# A nanobody against bacterial 3-dehydroquinate dehydratase

The target is a bacterial 3-dehydroquinate dehydratase: MKILLLNGVNMNMLGRRDPALYGTLTLVELEEIVSERAALIGATVVAEQSNCEGKLVDILQQTDADAVVFNAGAYSHYSYALRDCIECIAVPVVEVHMTDIYKRKEFRHTDVLADVCRARFYGNGINSYIEAVDFAVREWGKNE

The starting binder is a 112-residue nanobody: EVQLVESGGGLVQAGGSLRLSCVASGIIIERNIMAWYRQPPGNERDWVATIVKKVIEYADSVKGRFTVSRDNAKNTLYLQMNSLEPEDTATYYCWDLTNKIWGQGTLVTVSS

The predicted pose of the binder on its target:
């Protein structure tokens, strides 16, 4: 089973803040940890990141993955382009947020991707990605 | 059989500190994705911190106040909690994400 791990806008900045406050996790480390978890449960991860909305659309339309684990970043709050893309492609998308968006400022409470995604995991940092991978393998993984 | 046993909870005044421990058996915590969660009274469990390999991640609500660490020789996970606030009152759980095993929890009460 092949999973596309897709990270959207500003996710390349992970780990570039004060480590005493934010910890040490970088995007490369996140990709490595998620890929290692997926391998333990019989999935291969390919990872991509882009700040560009249109490139994220192209990646989603062109992927040959069996499922997508997608953290769109801020685009999740307002990108109808990504929403329509997810709705029209055959590949199932599982949405991820690292933070609990409902404990943040009100404009982040709207999630225009949620009802076109097959599930959503949020508020648990990297564990939200692990839950999404586990879900995807359980739901669309072949036997064993 | 995997077991996680938390300890170190108790009653503390606001501004105080506590150190929680999670002793693991049946796993090697260095190899697993380990986390702390907490459940405030009448609420859902909230993520607090994760440690995997040498990578550490904190929830926004505890950044700068809580520190997670691991003693591999004792197979023990720690949570150092400083500058405690009444909002930190909760049952704290150790979580082995790799095997999806919860500890029994330890209660922390922060009085104002």
């Amino acid at each position: 089973m092949k999973i596309l791990l897709l990270n959207g806008v500003n996710m390349n900045m992970l780990g570039r803040r004060d480590p005493a406050l934010y910890g040490t996790l970088t995007l490369v480390e996140l990709e490595e940890i998620v890929s290692e978890r997926a391998a333990l449960i019989g999935a291969t991860v390919v990872a991509e990141q882009s700040n560009c909305e249109g490139k994220l659309v192209d990646i989603l339309q062109q992927t040959d993955a069996d499922a997508v684990v997608f953290n769109a970043g801020a685009y999740s709050h307002y990108s109808y382009a990504l929403r329509d893309c997810i709705e029209c492609i055959a590949v199932p998308v599982v949405e991820v947020h690292m933070t609990d968006i409902y404990k943040r400022k009100e404009f982040r409470h709207t999630d225009v991707l949620a009802d076109v995604c097959r599930a959503r995991f949020y508020g648990n940092g990297i564990n939200s990605y692990i839950e999404a991978v586990d879900f995807a393998v359980r739901e669309w993984g072949k036997n064993e | 059989e995997v077991q996680l046993v938390e300890s170190g909870g108790g009653l503390v005044q606001a501004g105080g500190s506590l150190r929680l421990s999670c002793v693991a058996s049946g796993i090697i915590i260095e190899r697993n994705i380990m986390a702390w969660y907490r459940q405030p009274p009448g609420n859902e469990r909230d993520w607090v911190a994760t440690i995997v390999k040498k990578v550490i991640e904190y929830a926004d609500s505890v950044k700068g106040r809580f520190t997670v660490s691991r003693d591999n020789a004792k197979n023990t996970l720690y949570l150092q909690m400083n500058s405690l606030e009444p909002e930190d009152t909760a049952t704290y759980y150790c979580w082995d994400l790799t095997n999806k095993i919860w500890g029994q929890g330890t209660l922390v009460t922060v009085s104002s």

The site includes the target's Pro19 to Leu25, which runs from a helix into a loop, and a helical face bearing Glu29, Ile33, Glu36 and Arg37. It also takes in the Gly123 to Gly125 loop, the following helix with Ile126, Asn127, Ile130 and Asp134, and a patch around Lys103 and Arg104. The nanobody meets it with all three CDRs and part of its framework. Numbering is sequential along each chain and follows no antibody scheme.

All structures and outcomes here are computed predictions, untested by experiment. Each step makes one substitution in the binder and is compared with the incumbent, the best design up to that point.

## CDR2 along the target's Gly23 to Leu25 loop

Scoring alanine in place of Val55, in CDR2, suggests better binding. Valine packs against the target's Leu25 and Glu29, while alanine keeps only Leu25. Elsewhere, the binder's Lys63 gains a hydrogen bond to the target's Tyr22. A smaller side chain may let CDR2 settle more comfortably against the loop. The Ala55 design becomes the incumbent.

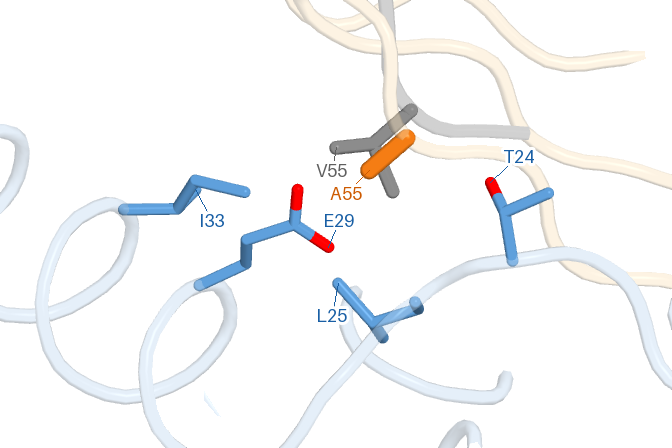
Alanine (orange) in place of Val55 (gray), with the target's Thr24, Leu25, Glu29 and Ile33 in blue. Throughout, dashed lines are the polar contacts of just the one model drawn; the description keeps to bonds found in a majority of the models.

When it comes to glycine in place of Ala55, predicted binding gets far worse. Glycine loses the Leu25 packing and only grazes the target's Thr24. The binder's Val52 picks up the target's Glu29, but its Lys54 and Lys63 lose hydrogen bonds to Thr24 and Tyr22. Alanine's methyl group probably supplies both a useful contact and some backbone restraint, and it stays.

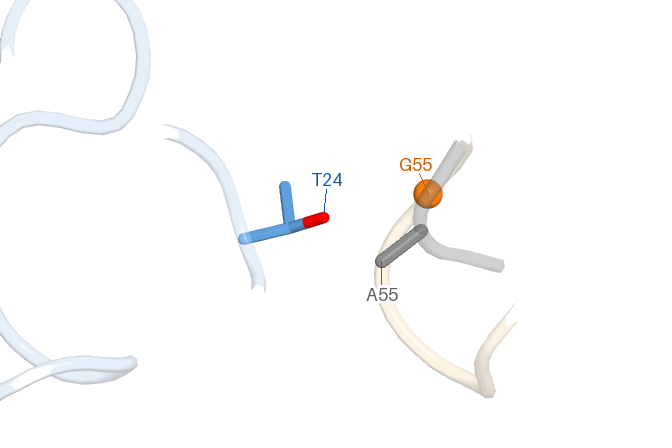
Glycine in place of Ala55 near the target's Thr24, with the old binder laid onto the new pose.

Tyrosine in place of Ile56, the next CDR2 residue, is predicted to strengthen binding. Both residues make backbone-to-backbone hydrogen bonds with the target's Thr24 and Leu25, and both pack on Gly23. Tyrosine extends the packing to Thr24, although the binder's Lys54 loses its backbone hydrogen bond to that residue. A flat ring plausibly covers this stretch of loop better than a branched side chain. Tyr56 joins Ala55 in the incumbent.

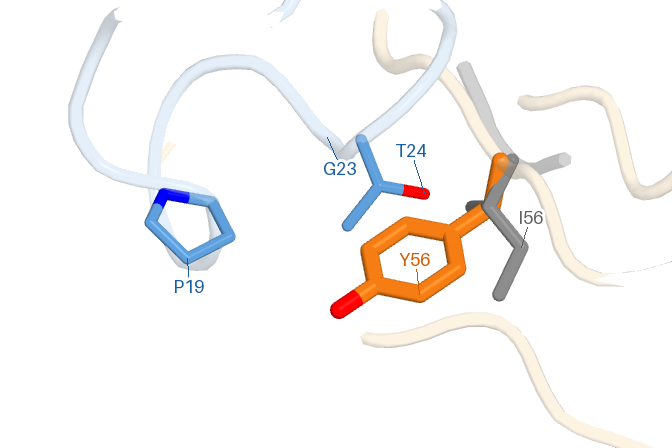
Tyrosine in place of Ile56, with the target's Pro19, Gly23 and Thr24.

## CDR2 around the target's Ile126 and Leu25

Scoring serine in place of Glu57 suggests much poorer binding. This CDR2 glutamate packs on the target's Gly125 and Ile126 and hydrogen bonds to the Ile126 backbone. That is near the start of a helix, where exposed backbone amides often welcome a carboxylate. Serine appears too short to reach, and merely brushes the target's Tyr22, Gly23 and Leu25. Glu57 is retained.

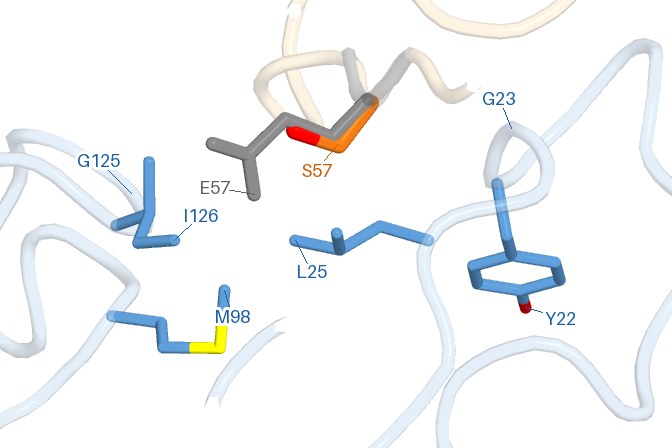
Serine in place of Glu57, with the target's Tyr22, Gly23, Leu25, Met98, Gly125 and Ile126.

With valine in place of Ala55, restoring the starting residue beside Tyr56, modelled binding gets far worse. Valine again touches the target's Glu29 as well as Leu25, and no other contact changes. The direction agrees with the first step: the added contact may reflect crowding, or an unfavorable meeting of methyl groups with an acidic residue. The incumbent keeps alanine.

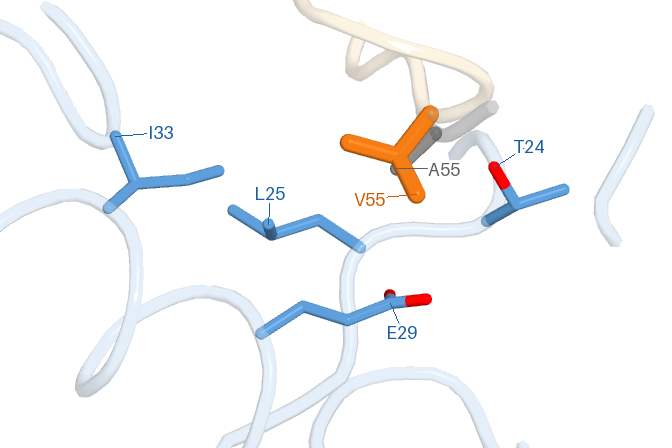
Valine in place of Ala55, with the target's Thr24, Leu25, Glu29 and Ile33.

Leucine in place of Thr50, in CDR2, is predicted to weaken binding greatly. Threonine hydrogen bonds to the target's Asn127 in the starting design, but in the incumbent it makes only a glancing contact with Ile126. The leucine variant yields no reliable bound structure, so its contacts cannot be read. There may be too little room for the larger side chain. Thr50 remains.

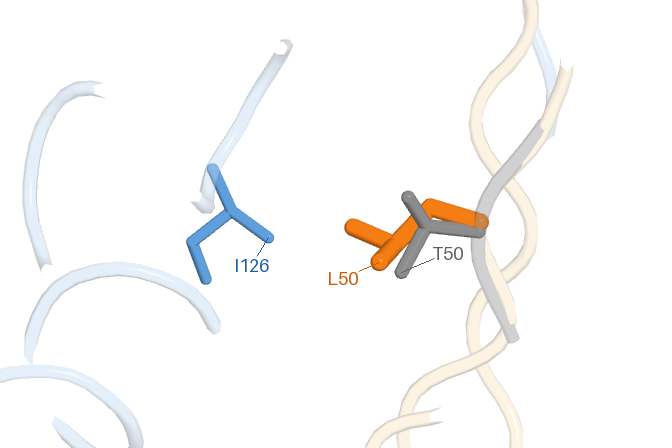
Leucine in place of Thr50 near the target's Ile126, with the variant laid onto the earlier design's pose.

Scoring serine in place of Tyr56 suggests poorer binding. The backbone hydrogen bonds to the target's Thr24 and Leu25 survive, serine adds a bond to the Thr24 backbone, and the binder's Lys54 regains its own bond to Thr24. The packing on Gly23 and Thr24 disappears, however. Extra hydrogen bonds, which must compete with water, apparently do not repay the loss of the ring, and Tyr56 is kept.

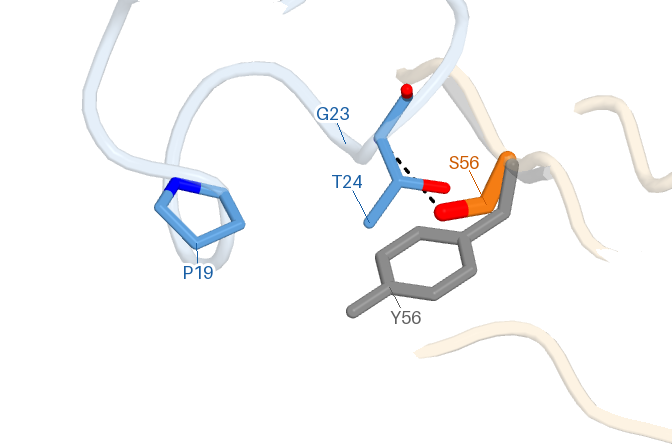
Serine in place of Tyr56, with the target's Pro19, Gly23 and Thr24.

## CDR3 at the target's Arg37

As for aspartate in place of Thr98, in CDR3, predicted binding gets better. The incumbent's threonine hardly reaches the target's Arg37, whereas aspartate packs against it and forms a salt bridge. The binder's Ile33, in CDR1, also comes to pack on Arg37, and the binder's Lys100 no longer sits close to that like charge. Both pairing the arginine and easing repulsion may contribute. Asp98 is carried forward with Ala55 and Tyr56.

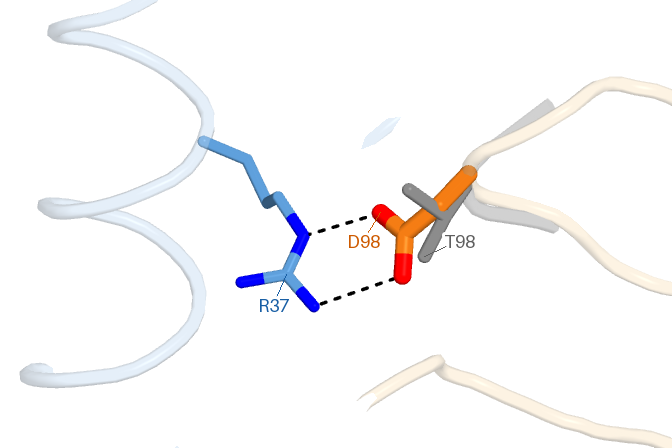
Aspartate in place of Thr98, with the target's Arg37.

## CDR2 from the target's Leu21 to Glu36

Threonine in place of Tyr58, in CDR2, is predicted to weaken binding. Tyrosine packs on the target's Gly23, while threonine has only a faint contact with Leu21. The binder's Tyr56 gains a hydrogen bond to the target's Pro19 backbone and its Trp95 gains packing on Asn127, without making up the difference. Glycine leaves the target's backbone exposed, which probably suits a ring lying across it. The incumbent is unchanged.

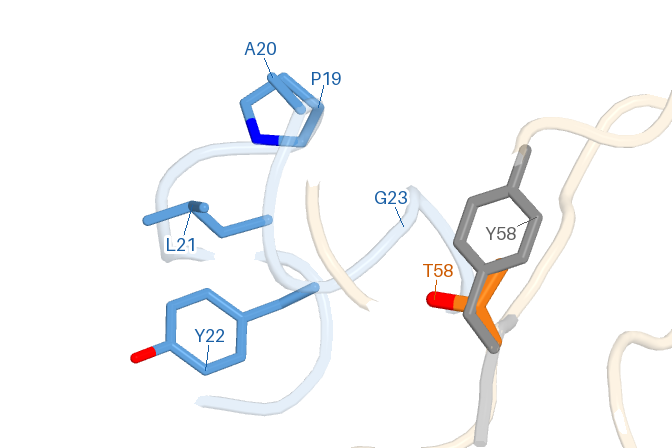
Threonine in place of Tyr58, with the target's Pro19, Ala20, Leu21, Tyr22 and Gly23.

Scoring isoleucine in place of Ala55 suggests poorer binding. Like valine, it touches the target's Glu29 in addition to Leu25. Two nearby contacts are lost: the binder's Val52 leaves the target's Ile33, and its Lys53 loses the salt bridge to Glu36. The extra bulk seems to push this part of CDR2 off the helix, so Ala55 stands.

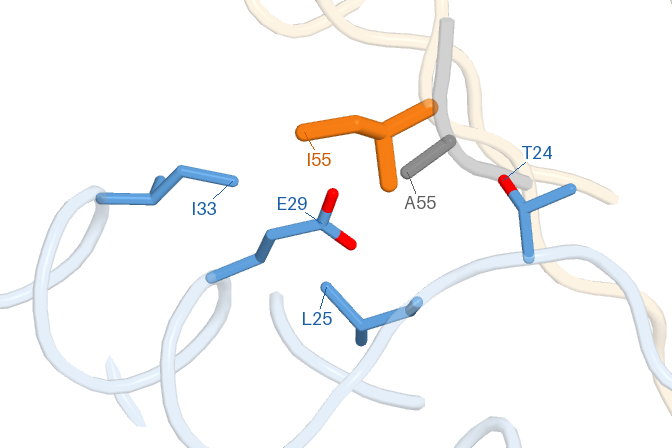
Isoleucine in place of Ala55, with the target's Thr24, Leu25, Glu29 and Ile33.

When it comes to tyrosine in place of Lys53, in CDR2, expected binding gets worse. Lysine forms a salt bridge with the target's Glu36, and the neutral tyrosine finds no lasting partner. The binder's Ile33 also loses its packing on the target's Ile33, as does Asp98 on the target's Arg37. The charge pair may help hold the binder along this whole helical face. Lys53 is retained.

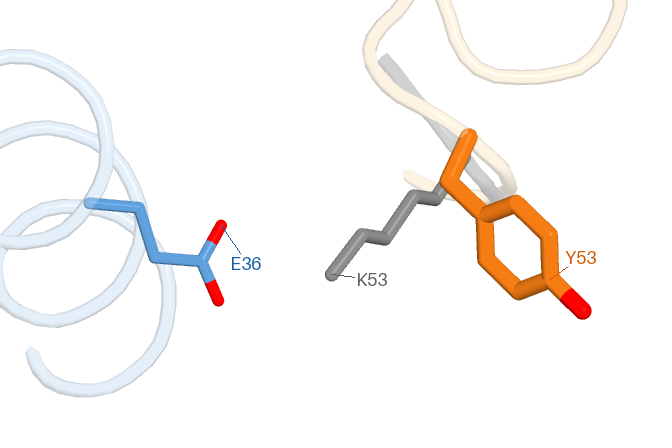
Tyrosine in place of Lys53, with the target's Glu36.

Glycine in place of Thr50 is predicted to weaken binding. The light touch on the target's Ile126 goes, and the binder's Ile33, Leu97 and Asp98 lose packing on the target's Ile33, Asn127 and Arg37, respectively. The binder's Asp60 gains packing on Arg104. Since both leucine and glycine do worse, threonine may be the right size to support the surrounding binder structure, and it stays.

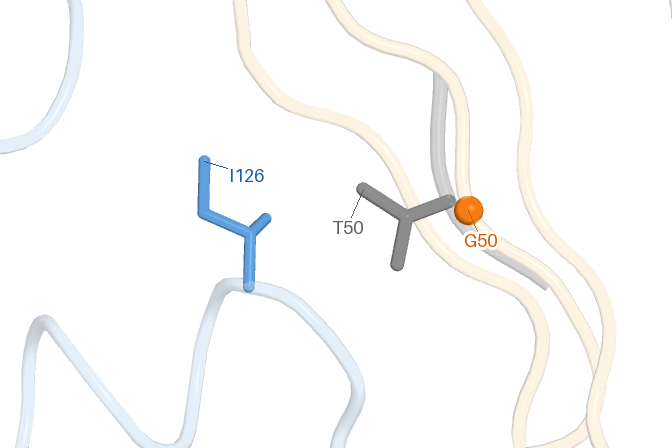
Glycine in place of Thr50, with the target's Ile126.

## CDR2 beside the target's Thr24 and Leu25

Scoring valine in place of Ala55, now with Asp98 present, suggests poorer binding, though the penalty is smaller than before. As earlier, valine adds the target's Glu29 to the Leu25 contact and changes nothing else. The contacts do not explain the difference in size, but alanine is preferred in every background tried and remains in the incumbent.

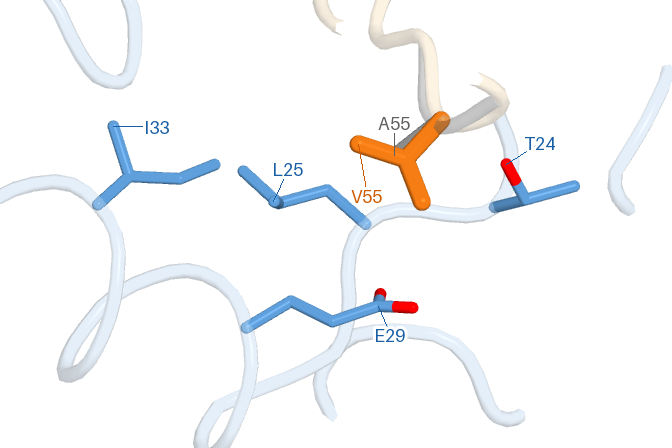
Valine in place of Ala55, shown against the target's Thr24, Leu25, Glu29 and Ile33.

With asparagine in place of Tyr56, predicted binding gets far worse. The backbone pairing with the target's Thr24 and Leu25 persists, and asparagine adds hydrogen bonds to Thr24. Packing on Gly23 and Thr24 is lost, as is the contact between the binder's Ile33 and the target's Ile33. Together with serine, this suggests that the position needs surface coverage more than additional polar bonds. Tyr56 stays.

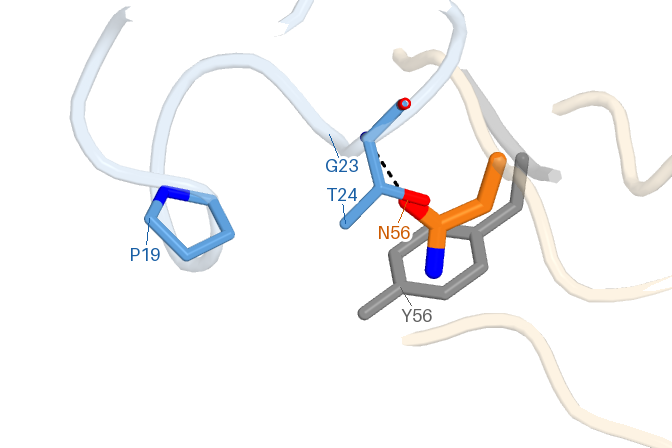
Asparagine in place of Tyr56, with the target's Pro19, Gly23 and Thr24.

## CDR2 and CDR3 along the target's Ile126 helix

Threonine in place of Glu57 is predicted to weaken binding. It packs on the target's Leu25 but gives up the Gly125 and Ile126 contacts, including the hydrogen bond, and the binder's Asp98 loses packing on Arg37. The Leu25 contact may be why threonine costs less than serine, although the two face different incumbents. Neither has glutamate's reach or charge, and Glu57 is kept.

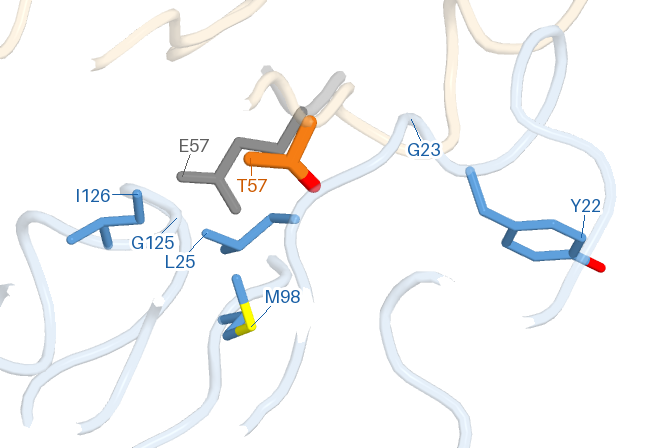
Threonine in place of Glu57, with the target's Tyr22, Gly23, Leu25, Met98, Gly125 and Ile126.

Scoring asparagine in place of Leu97, in CDR3, suggests essentially unchanged binding. Leucine packs on the target's Asn127 and Ile130, and asparagine only skims them. The binder's Ile33 gains packing on Ile130, which may compensate. With no clear advantage to the substitution, the incumbent retains Leu97.

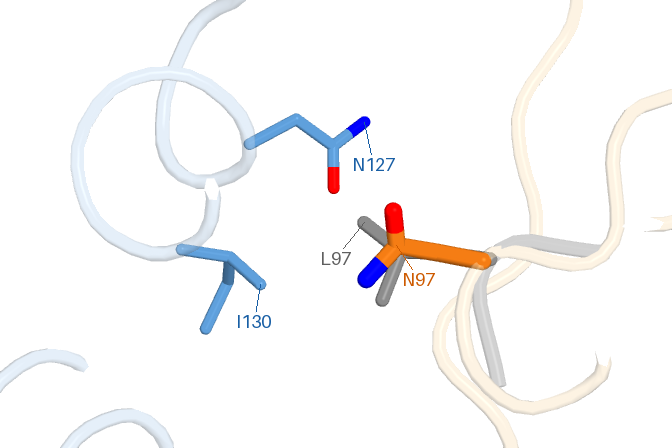
Asparagine in place of Leu97, with the target's Asn127 and Ile130.

## The assembled interface

The best design carries Ala55, Tyr56 and Asp98. It is predicted to bind far better than the start, and its interface is modelled with confidence.

Its sequence is: EVQLVESGGGLVQAGGSLRLSCVASGIIIERNIMAWYRQPPGNERDWVATIVKKAYEYADSVKGRFTVSRDNAKNTLYLQMNSLEPEDTATYYCWDLDNKIWGQGTLVTVSS

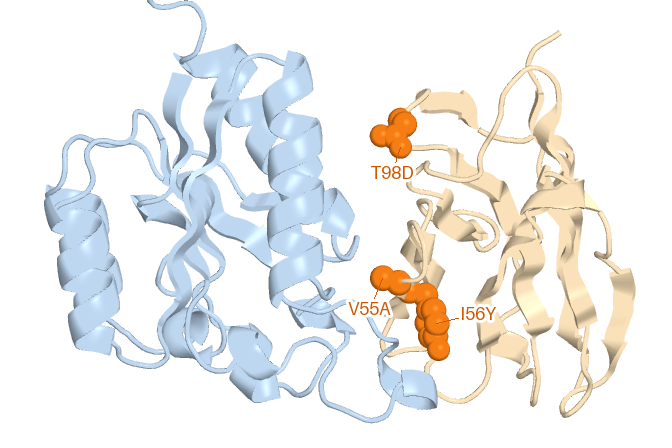
The whole final complex, with the target in pale blue, the binder in pale orange and the side chains that differ from the start as orange spheres.

The predictions favor a CDR2 that pairs its backbone with the target's Thr24 and Leu25. Binder position 55 suits alanine, small but still able to touch Leu25. Tyrosines at 56 and 58 cover Gly23, with Tyr56 also covering Thr24. Position 57 suits glutamate, which reaches the Ile126 backbone, and position 50 prefers threonine to the larger and smaller residues tried.

On the target's charged helix, the predictions favor complementary partners: lysine at binder position 53 for Glu36 and aspartate at 98 for Arg37. Position 97 appears more tolerant, on the evidence of one substitution.

The framework also contributes to the modelled interface, although these positions are not varied. The binder's Tyr37 and Trp47 meet the loop around the target's Asn124, Asp46 and Asp60 pair with the target's Lys103 and Arg104, and Lys63 and Gly64 contact the target's Ala20 to Tyr22.

The predictions argue against glycine or branched side chains at 55, small polar residues at 56 to 58, leucine or glycine at 50, and replacing the charge at 53 with a ring. Added hydrogen bonds to the target's Thr24 are not expected to make up for lost packing on that loop.